# A nanobody against a Rhodobacterales antibiotic biosynthesis monooxygenase

The target was an antibiotic biosynthesis monooxygenase from Rhodobacterales, and the binder was a 126-residue nanobody (VHH).

Target sequence: MYVVTVSLTAVAGRAAELRAVLAENAARSVADEPGCRRFDVCETEGAPGRFFLYELYDDRAAFDSHLATPHYAVFRDRSAALVQDKEVQTHVLDPR

Starting nanobody: DVQLVESGGGLVQAGGSLRVSCAASGRIFSDYTMGWFRQAPGKEREFVAAITLLFGDTYYADSVKGRFTISRDSAKNTVYLQMNSLKPEDTAVYYCAAGPYLPGPDAIRPEEYDYWGQGTQVTVSS

This is the structural model for those sequences.
Amino acid sequence: MYVVTVSLTAVAGRAAELRAVLAENAARSVADEPGCRRFDVCETEGAPGRFFLYELYDDRAAFDSHLATPHYAVFRDRSAALVQDKEVQTHVLDPR
Amino acid sequence: DVQLVESGGGLVQAGGSLRVSCAASGRIFSDYTMGWFRQAPGKEREFVAAITLLFGDTYYADSVKGRFTISRDSAKNTVYLQMNSLKPEDTAVYYCAAGPYLPGPDAIRPEEYDYWGQGTQVTVSS
Repeated sequence: MYVVTVSLTAVAGRAAELRAVLAENAARSVADEPGCRRFDVCETEGAPGRFFLYELYDDRAAFDSHLATPHYAVFRDRSAALVQDKEVQTHVLDPR
Repeated sequence: DVQLVESGGGLVQAGGSLRVSCAASGRIFSDYTMGWFRQAPGKEREFVAAITLLFGDTYYADSVKGRFTISRDSAKNTVYLQMNSLKPEDTAVYYCAAGPYLPGPDAIRPEEYDYWGQGTQVTVSS
């Protein structure tokens, strides 16, 4: 399985907006993408506006498909002004 | 939010080589795609090459395959286009562009890119 981790920092004063668009994208991803197995949105305790995403896909192709979805396009457009910083990493899940 | 500055353009003789650079600053995220487009006078802007920042995947227009190489230096937030075996028809303003993750077919469409540089002139004399 294929894991994507994302660290995001919201623009000052925009954390609640970013939370809402992240939650919608996460819900749509799990509901509408057969290749998306898990999409967790975490808020860093004690650090308002800092988020961590754990995303689990069947494979790299399923992640590529996620990036081509209409709900990802909506998320991209709505989050463009809300994100101060973003780091994306990819991993292969140890099969257990 | 993202600024792109091209450099390295100039005049070169046919058969020669030139390397153009695109320095990116601001909110360039690790899942972006960066591309090169070009526009000759009186023609539409056309795709040249693209590289995805997350995977390093590269895409080329057929007209430049084997002659041009796109690469990046992640430490400097800089993308390069090495242009070899230049022809007079390569004469154009070369634009750097940046946008979201764009696999293959999406990377050739200029409307998918959110940020554009000012362009750098490349002139290939016969």

The site on the target combined strand residues (Y2, Q84 through V88, and T90), helix residues (R60, F63, D64, L67, A68 and R76) and the loop residue V83. Numbering is sequential along each chain and follows no antibody scheme.

All structures and binding changes here were computed, and none was measured in the lab. Each variant was made from the incumbent, meaning the best design up to that point.

## The three CDR loops

Variant 1 combined T52N in the binder's CDR2 with G99S in CDR3. The starting nanobody could not be placed reliably on the target, so neither old residue had contacts to describe. The predicted binding verdict on T52N+G99S was roughly steady, and the starting design stayed the incumbent. Binder N52 found no lasting partner and S99 only grazed target R76, so the pair apparently offered little to hold on with.

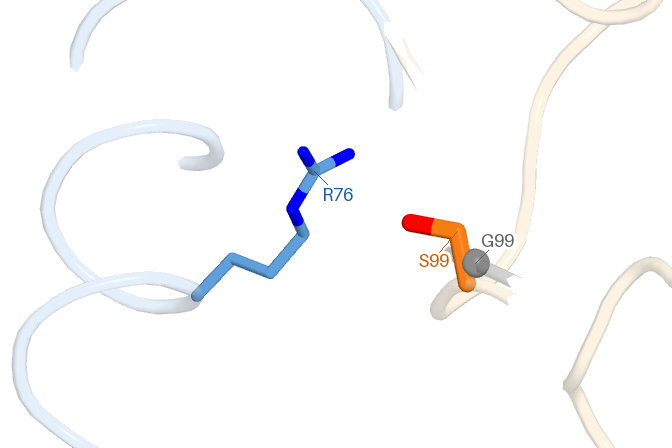
Binder G99S is shown with target R76, with the old side chain in gray, the new one in orange and the target in blue. The close-ups each come from a single predicted structure, whose polar contacts are dashed; only those that persist from model to model count as bonds in the text.

Variant 2 combined S30N in CDR1 with L102V in CDR3, again with no dependable contacts for the old residues. Taken as a pair, S30N+L102V was predicted to bind far more tightly than the incumbent, and replaced it. Binder N30 lay against target E87 and V88 and hydrogen-bonded to the V88 backbone, while binder V102 just brushed target R76. An asparagine amide reaches farther than a serine hydroxyl and may have fastened CDR1 to the strand, although the two substitutions were not tested apart.

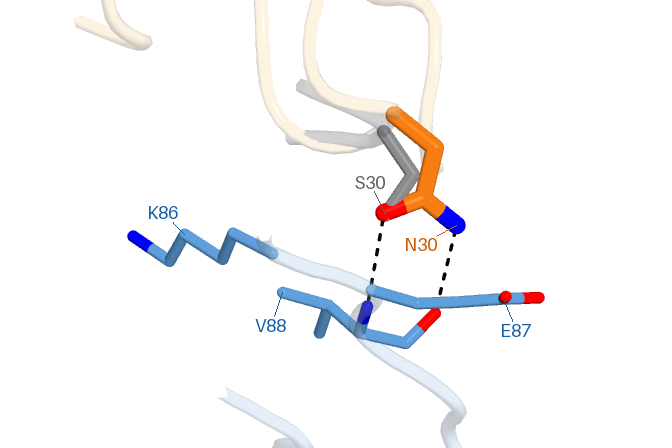
Binder S30N is shown with target K86, E87 and V88.

Variant 3 was F55L+A107L. Binder F55 in CDR2 had rested on target R60, F63 and T90, while A107 in CDR3 had no persistent contact. The pair was worth a look because it improved predicted binding, and it was carried forward. Binder L55 touched only target R60, and L107 still had no regular partner. Elsewhere, binder Y101 gained a backbone hydrogen bond to target R76, binder D57 came near the like-charged target D64, and binder R27 lost its packing against target Q84. The loops may have settled differently around the smaller leucine, but these mixed changes did not single out a cause.

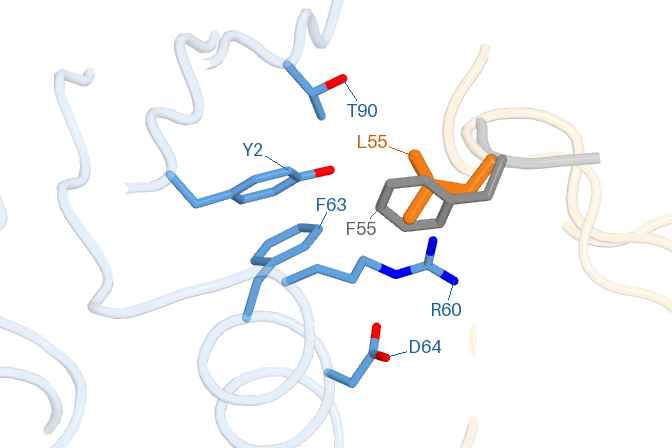
Binder F55L is shown with target Y2, R60, F63, D64 and T90.

## Nonpolar contacts on the strand and helices

Variant 4 was F29L+L54H. Binder F29 had covered target V83, Q84, D85 and K86, and binder L54 had sat against target F63, V88 and T90. Against the incumbent, the variant lost heavily on predicted affinity and was dropped. It no longer had a reliable placement. Leucine may have been too small to replace the ring, or histidine too polar for a largely hydrophobic patch, or both.

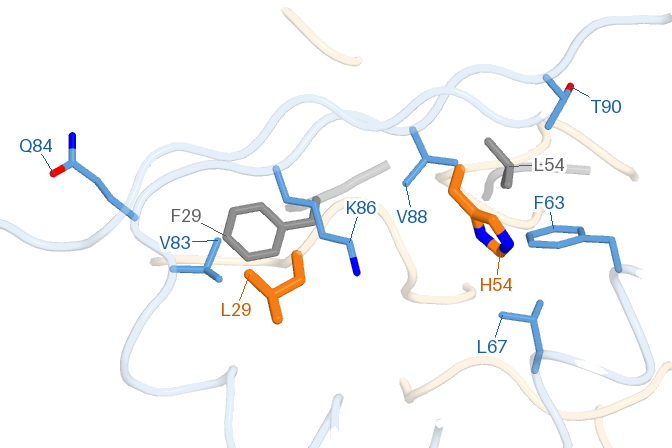
Binder F29L+L54H is shown with target F63, L67, V83, Q84, K86, V88 and T90.

Variant 5 was Y101F in CDR3, where the tyrosine had leaned on target L67 and made a backbone hydrogen bond to target R76. It seemed that Y101F left modelled affinity higher, and the variant became the incumbent. Binder F101 kept both interactions, so no new contact accounted for the gain. A ring without a hydroxyl may simply have suited the nonpolar leucine better.

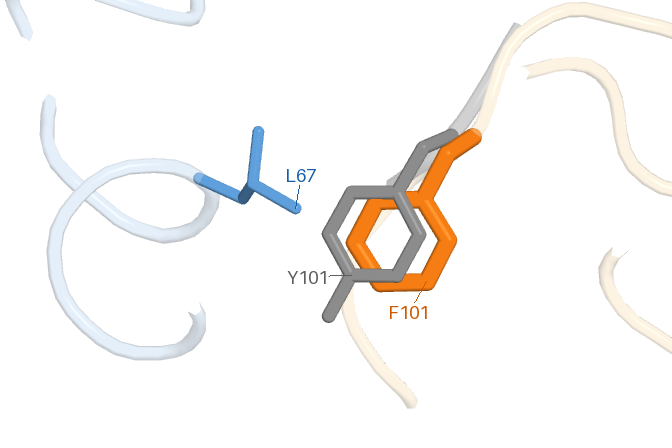
Binder Y101F is shown with target L67.

Variant 6 was L55M in CDR2, where the leucine had touched target R60. With L55M, the binder was expected to bind less readily, so leucine stayed. Binder M55 reached target F63 as well as R60, which showed that an added contact need not help. Methionine's flexibility may have made it costlier to hold in place than a branched leucine.

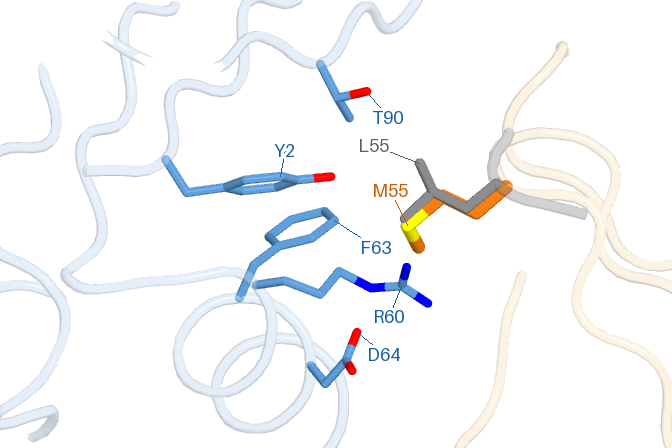
Binder L55M is shown with target Y2, R60, F63, D64 and T90.

## Polar positions in CDR1 and CDR2

Variant 7 was N30H. The binder's asparagine had nestled against target E87 and V88, with hydrogen bonds to E87 and to the V88 backbone. The predicted binding verdict on N30H was much worse, and it was discarded. No trustworthy complex emerged. Histidine can form hydrogen bonds too, but its bulkier ring probably could not reproduce the amide's fit against the strand.

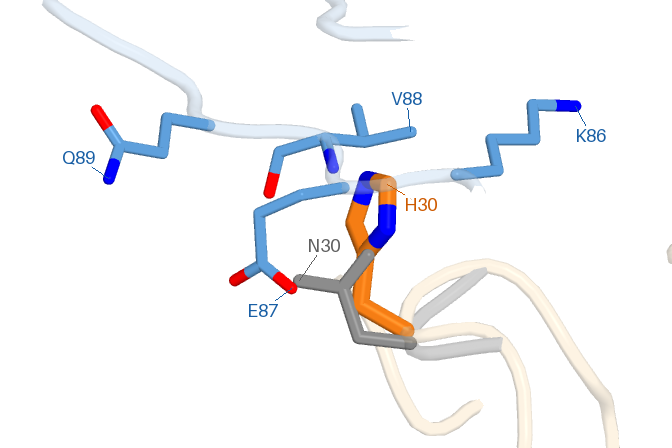
Binder N30H, laid onto the earlier design's pose, is shown with target K86, E87, V88 and Q89.

Variant 8 was D57S+F101Y. Binder D57 had formed a salt bridge with target R60, and binder F101 had contacted target L67 and made the backbone hydrogen bond to target R76. Taken together, the substitutions were predicted to make binding far weaker than the incumbent's, and neither was kept. Binder S57 hydrogen-bonded to target R60, while binder Y101 retained the contacts of the phenylalanine. Restoring tyrosine undid an earlier gain, but the size of this loss suggested that trading the salt bridge for a neutral hydrogen bond also hurt.

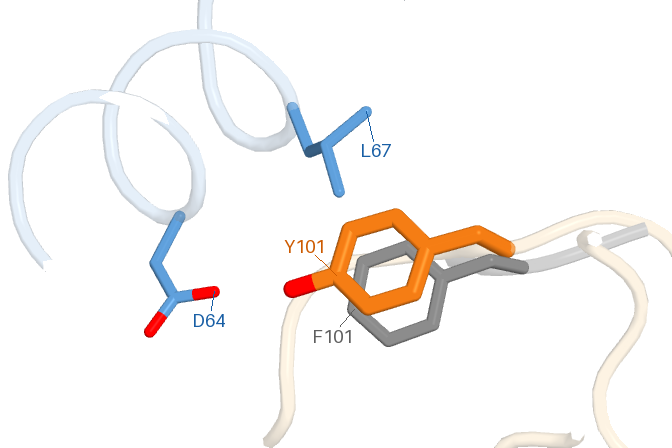
Binder F101Y is shown with target D64 and L67.

Variant 9 was T52N by itself, at a CDR2 position with no sustained target contact. T52N was worth a look because it improved computed binding, and it joined the incumbent. Binder N52 had no stable partner either, though nearby L55 now reached target F63. The effect was presumably indirect, perhaps through the shape of CDR2, since contact with target F63 had not been enough to help L55M. In variant 1, the benefit may have been hidden by G99S or by the lack of a settled interface.

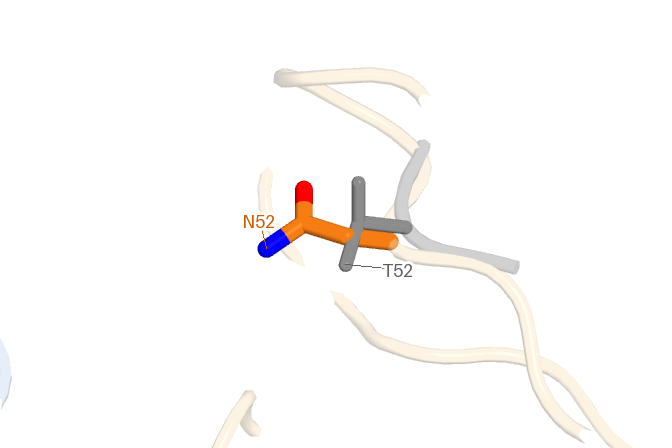
Binder T52N is shown with no target residue close enough to be drawn.

## Around target K86, V88 and R76

Variant 10 was D31Y+L55S. Binder D31 had lain against target K86 and V88, forming a salt bridge with K86, and binder L55 had touched target R60 and F63. Against the incumbent, the variant lost by a wide margin on predicted affinity and was set aside. It could not be positioned with confidence. Tyrosine removed the charge facing the lysine and serine removed most of a nonpolar side chain, so either could have been responsible.

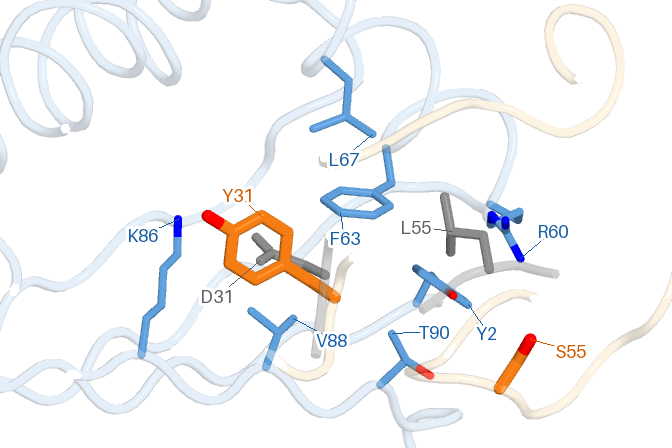
Binder D31Y+L55S is shown with target Y2, R60, F63, L67, K86, V88 and T90.

Variant 11 was F29Y+D31W. Binder F29 had spanned target V83 through K86, and binder D31 had paired with target K86 while touching V88. It appeared that F29Y+D31W left predicted affinity far lower, so the incumbent stood. The variant had no dependable binding position. Tryptophan may have crowded the strand as well as removing the salt bridge, and any cost of the added tyrosine hydroxyl could not be separated from that.

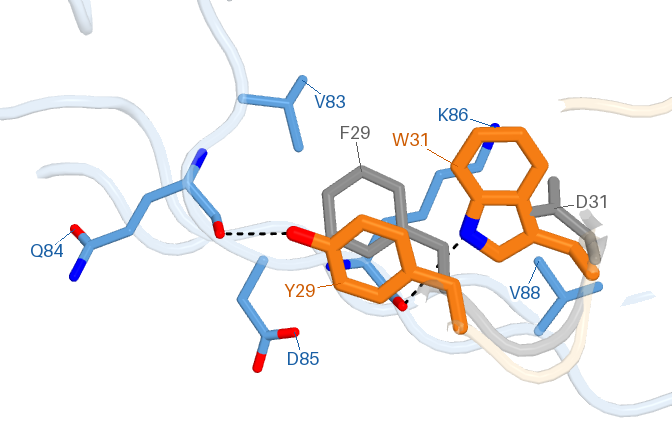
Binder F29Y+D31W is shown with target V83, Q84, D85, K86 and V88.

Variant 12 was N30K, replacing the asparagine that had contacted target E87 and V88 and hydrogen-bonded to the V88 backbone. Carrying N30K, the binder was expected to bind far less readily, and the substitution was dropped. Binder K30 only skimmed target V88, and it formed no salt bridge with target E87 despite their opposite charges. As with histidine, the likely problem was the loss of a compact amide that fitted the backbone.

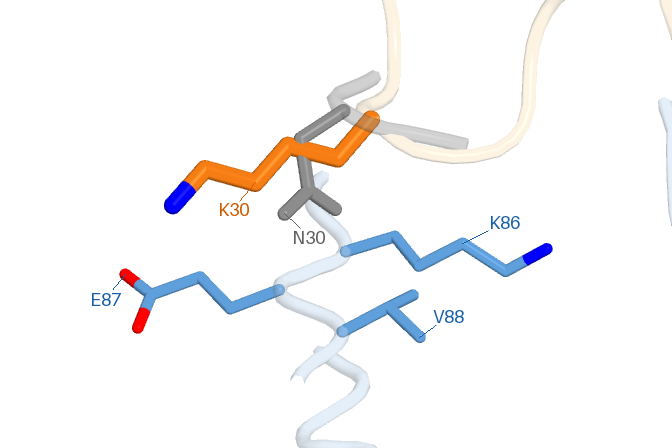
Binder N30K is shown with target K86, E87 and V88.

Variant 13 was V102E in CDR3, where the valine had by now settled against target R76. The computed binding verdict on V102E was much worse, and valine was retained. Binder E102 did form a salt bridge with target R76, but packing was lost between binder P100 and that arginine, and between binder D31 and target K86. The new charge pair may have shifted the nanobody at the expense of contacts in both loops.

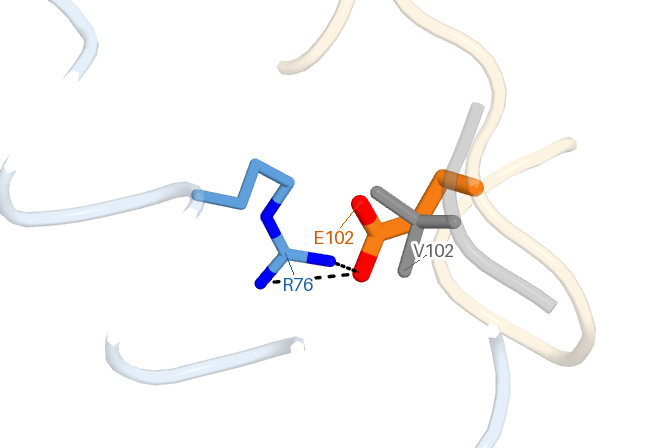
Binder V102E is shown with target R76.

Variant 14 was D31N+F101Y. Binder D31 had touched target K86 and V88, with a salt bridge to the lysine, and binder F101 had rested on target L67. Taken as a whole, the variant was predicted to bind less tightly than the incumbent and was not adopted. Binder N31 kept only the contact with target V88, and binder Y101 still met target L67. Losing the charge pair was a plausible cost, but tyrosine was already the less favored residue at binder position 101 and could also have explained the decline.

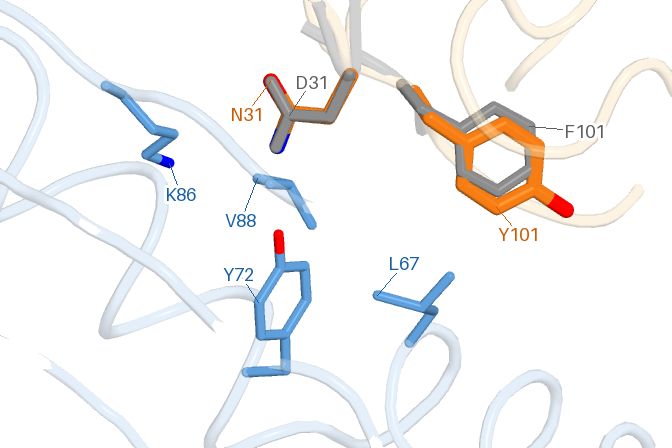
Binder D31N+F101Y is shown with target L67, Y72, K86 and V88.

Variant 15 was N30H, this time in a binder carrying T52N. Binder N30 had still been lying against target E87 and V88, bonded to the V88 backbone. The substitution was worth a second look because it sharply impaired predicted binding here too, and asparagine stayed. Again no convincing complex formed, suggesting that the CDR2 change had not eased the fit required at the strand.

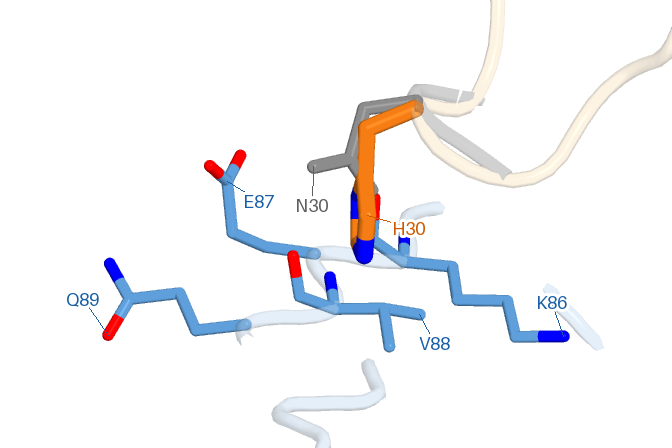
Binder N30H is overlaid on the earlier design's pose, alongside target K86, E87, V88 and Q89.

Variant 16 was D31K, at the aspartate that had contacted target V88 and made the salt bridge with target K86. Against the incumbent, D31K lost badly on predicted affinity and was rejected. It had no reliable placement from which to read contacts. Reversing the charge probably turned attraction to the target lysine into repulsion, though the longer side chain may also have fitted poorly.

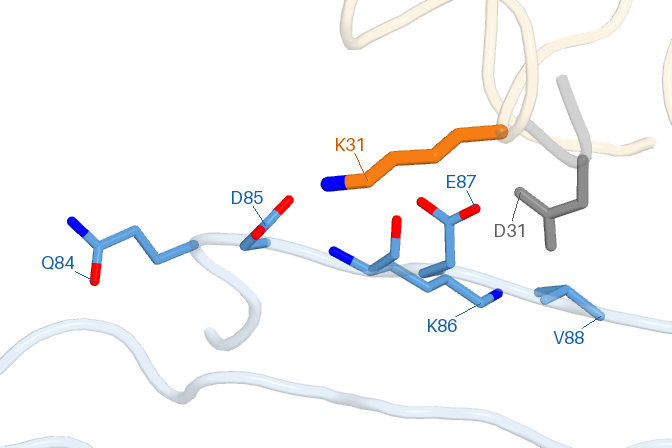
Binder D31K, laid onto the earlier design's pose, is shown with target Q84, D85, K86, E87 and V88.

## The whole interface

The best design was variant 9, which carried S30N+T52N+F55L+Y101F+L102V+A107L. It had a confidently modelled interface and was predicted to bind far better than the starting nanobody.

Final nanobody: DVQLVESGGGLVQAGGSLRVSCAASGRIFNDYTMGWFRQAPGKEREFVAAINLLLGDTYYADSVKGRFTISRDSAKNTVYLQMNSLKPEDTAVYYCAAGPFVPGPDLIRPEEYDYWGQGTQVTVSS

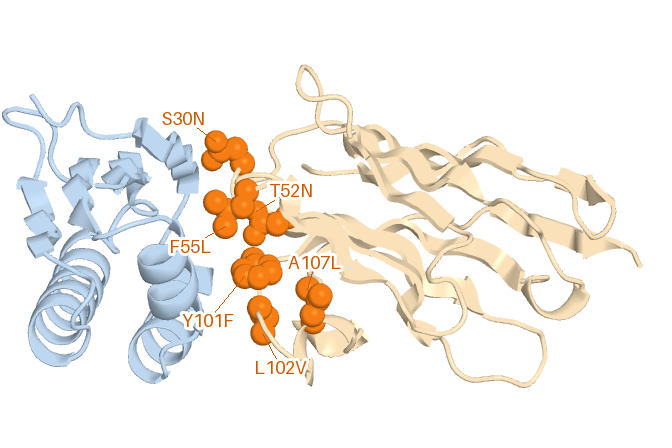
The whole final complex is shown with the target in pale blue, the binder in pale orange and the side chains that differ from the start as orange spheres.

Along the target strand, the predictions favored a closely fitted CDR1. This meant a compact amide at binder position 30 for the backbone of target V88, and a short acidic side chain at 31 for target K86. Binder F29 supplied a ring over target V83 through K86, though it was only changed alongside other residues. Binder R27 paired with target D85 and was never varied.

In CDR2, the favored design set L54 on target V88 and T90, L55 on target R60 and F63, and the acidic D57 opposite target R60 despite the nearby target D64. Binder N52 seemed to help indirectly. CDR3 met the helices with nonpolar side chains: F101 on target L67, P100 and V102 on target R76, and P103 on target A68.

Single substitutions argued against histidine or lysine at binder position 30, lysine at 31, methionine at 55, tyrosine at 101 and glutamate at 102. Paired substitutions argued less firmly against aromatics at 31, polar residues at 54 or 55, and loss of the charge at 57. Overall, the predictions favored keeping the backbone hydrogen bond, the existing charge pairs and snug nonpolar packing over adding a contact with a longer or newly charged side chain.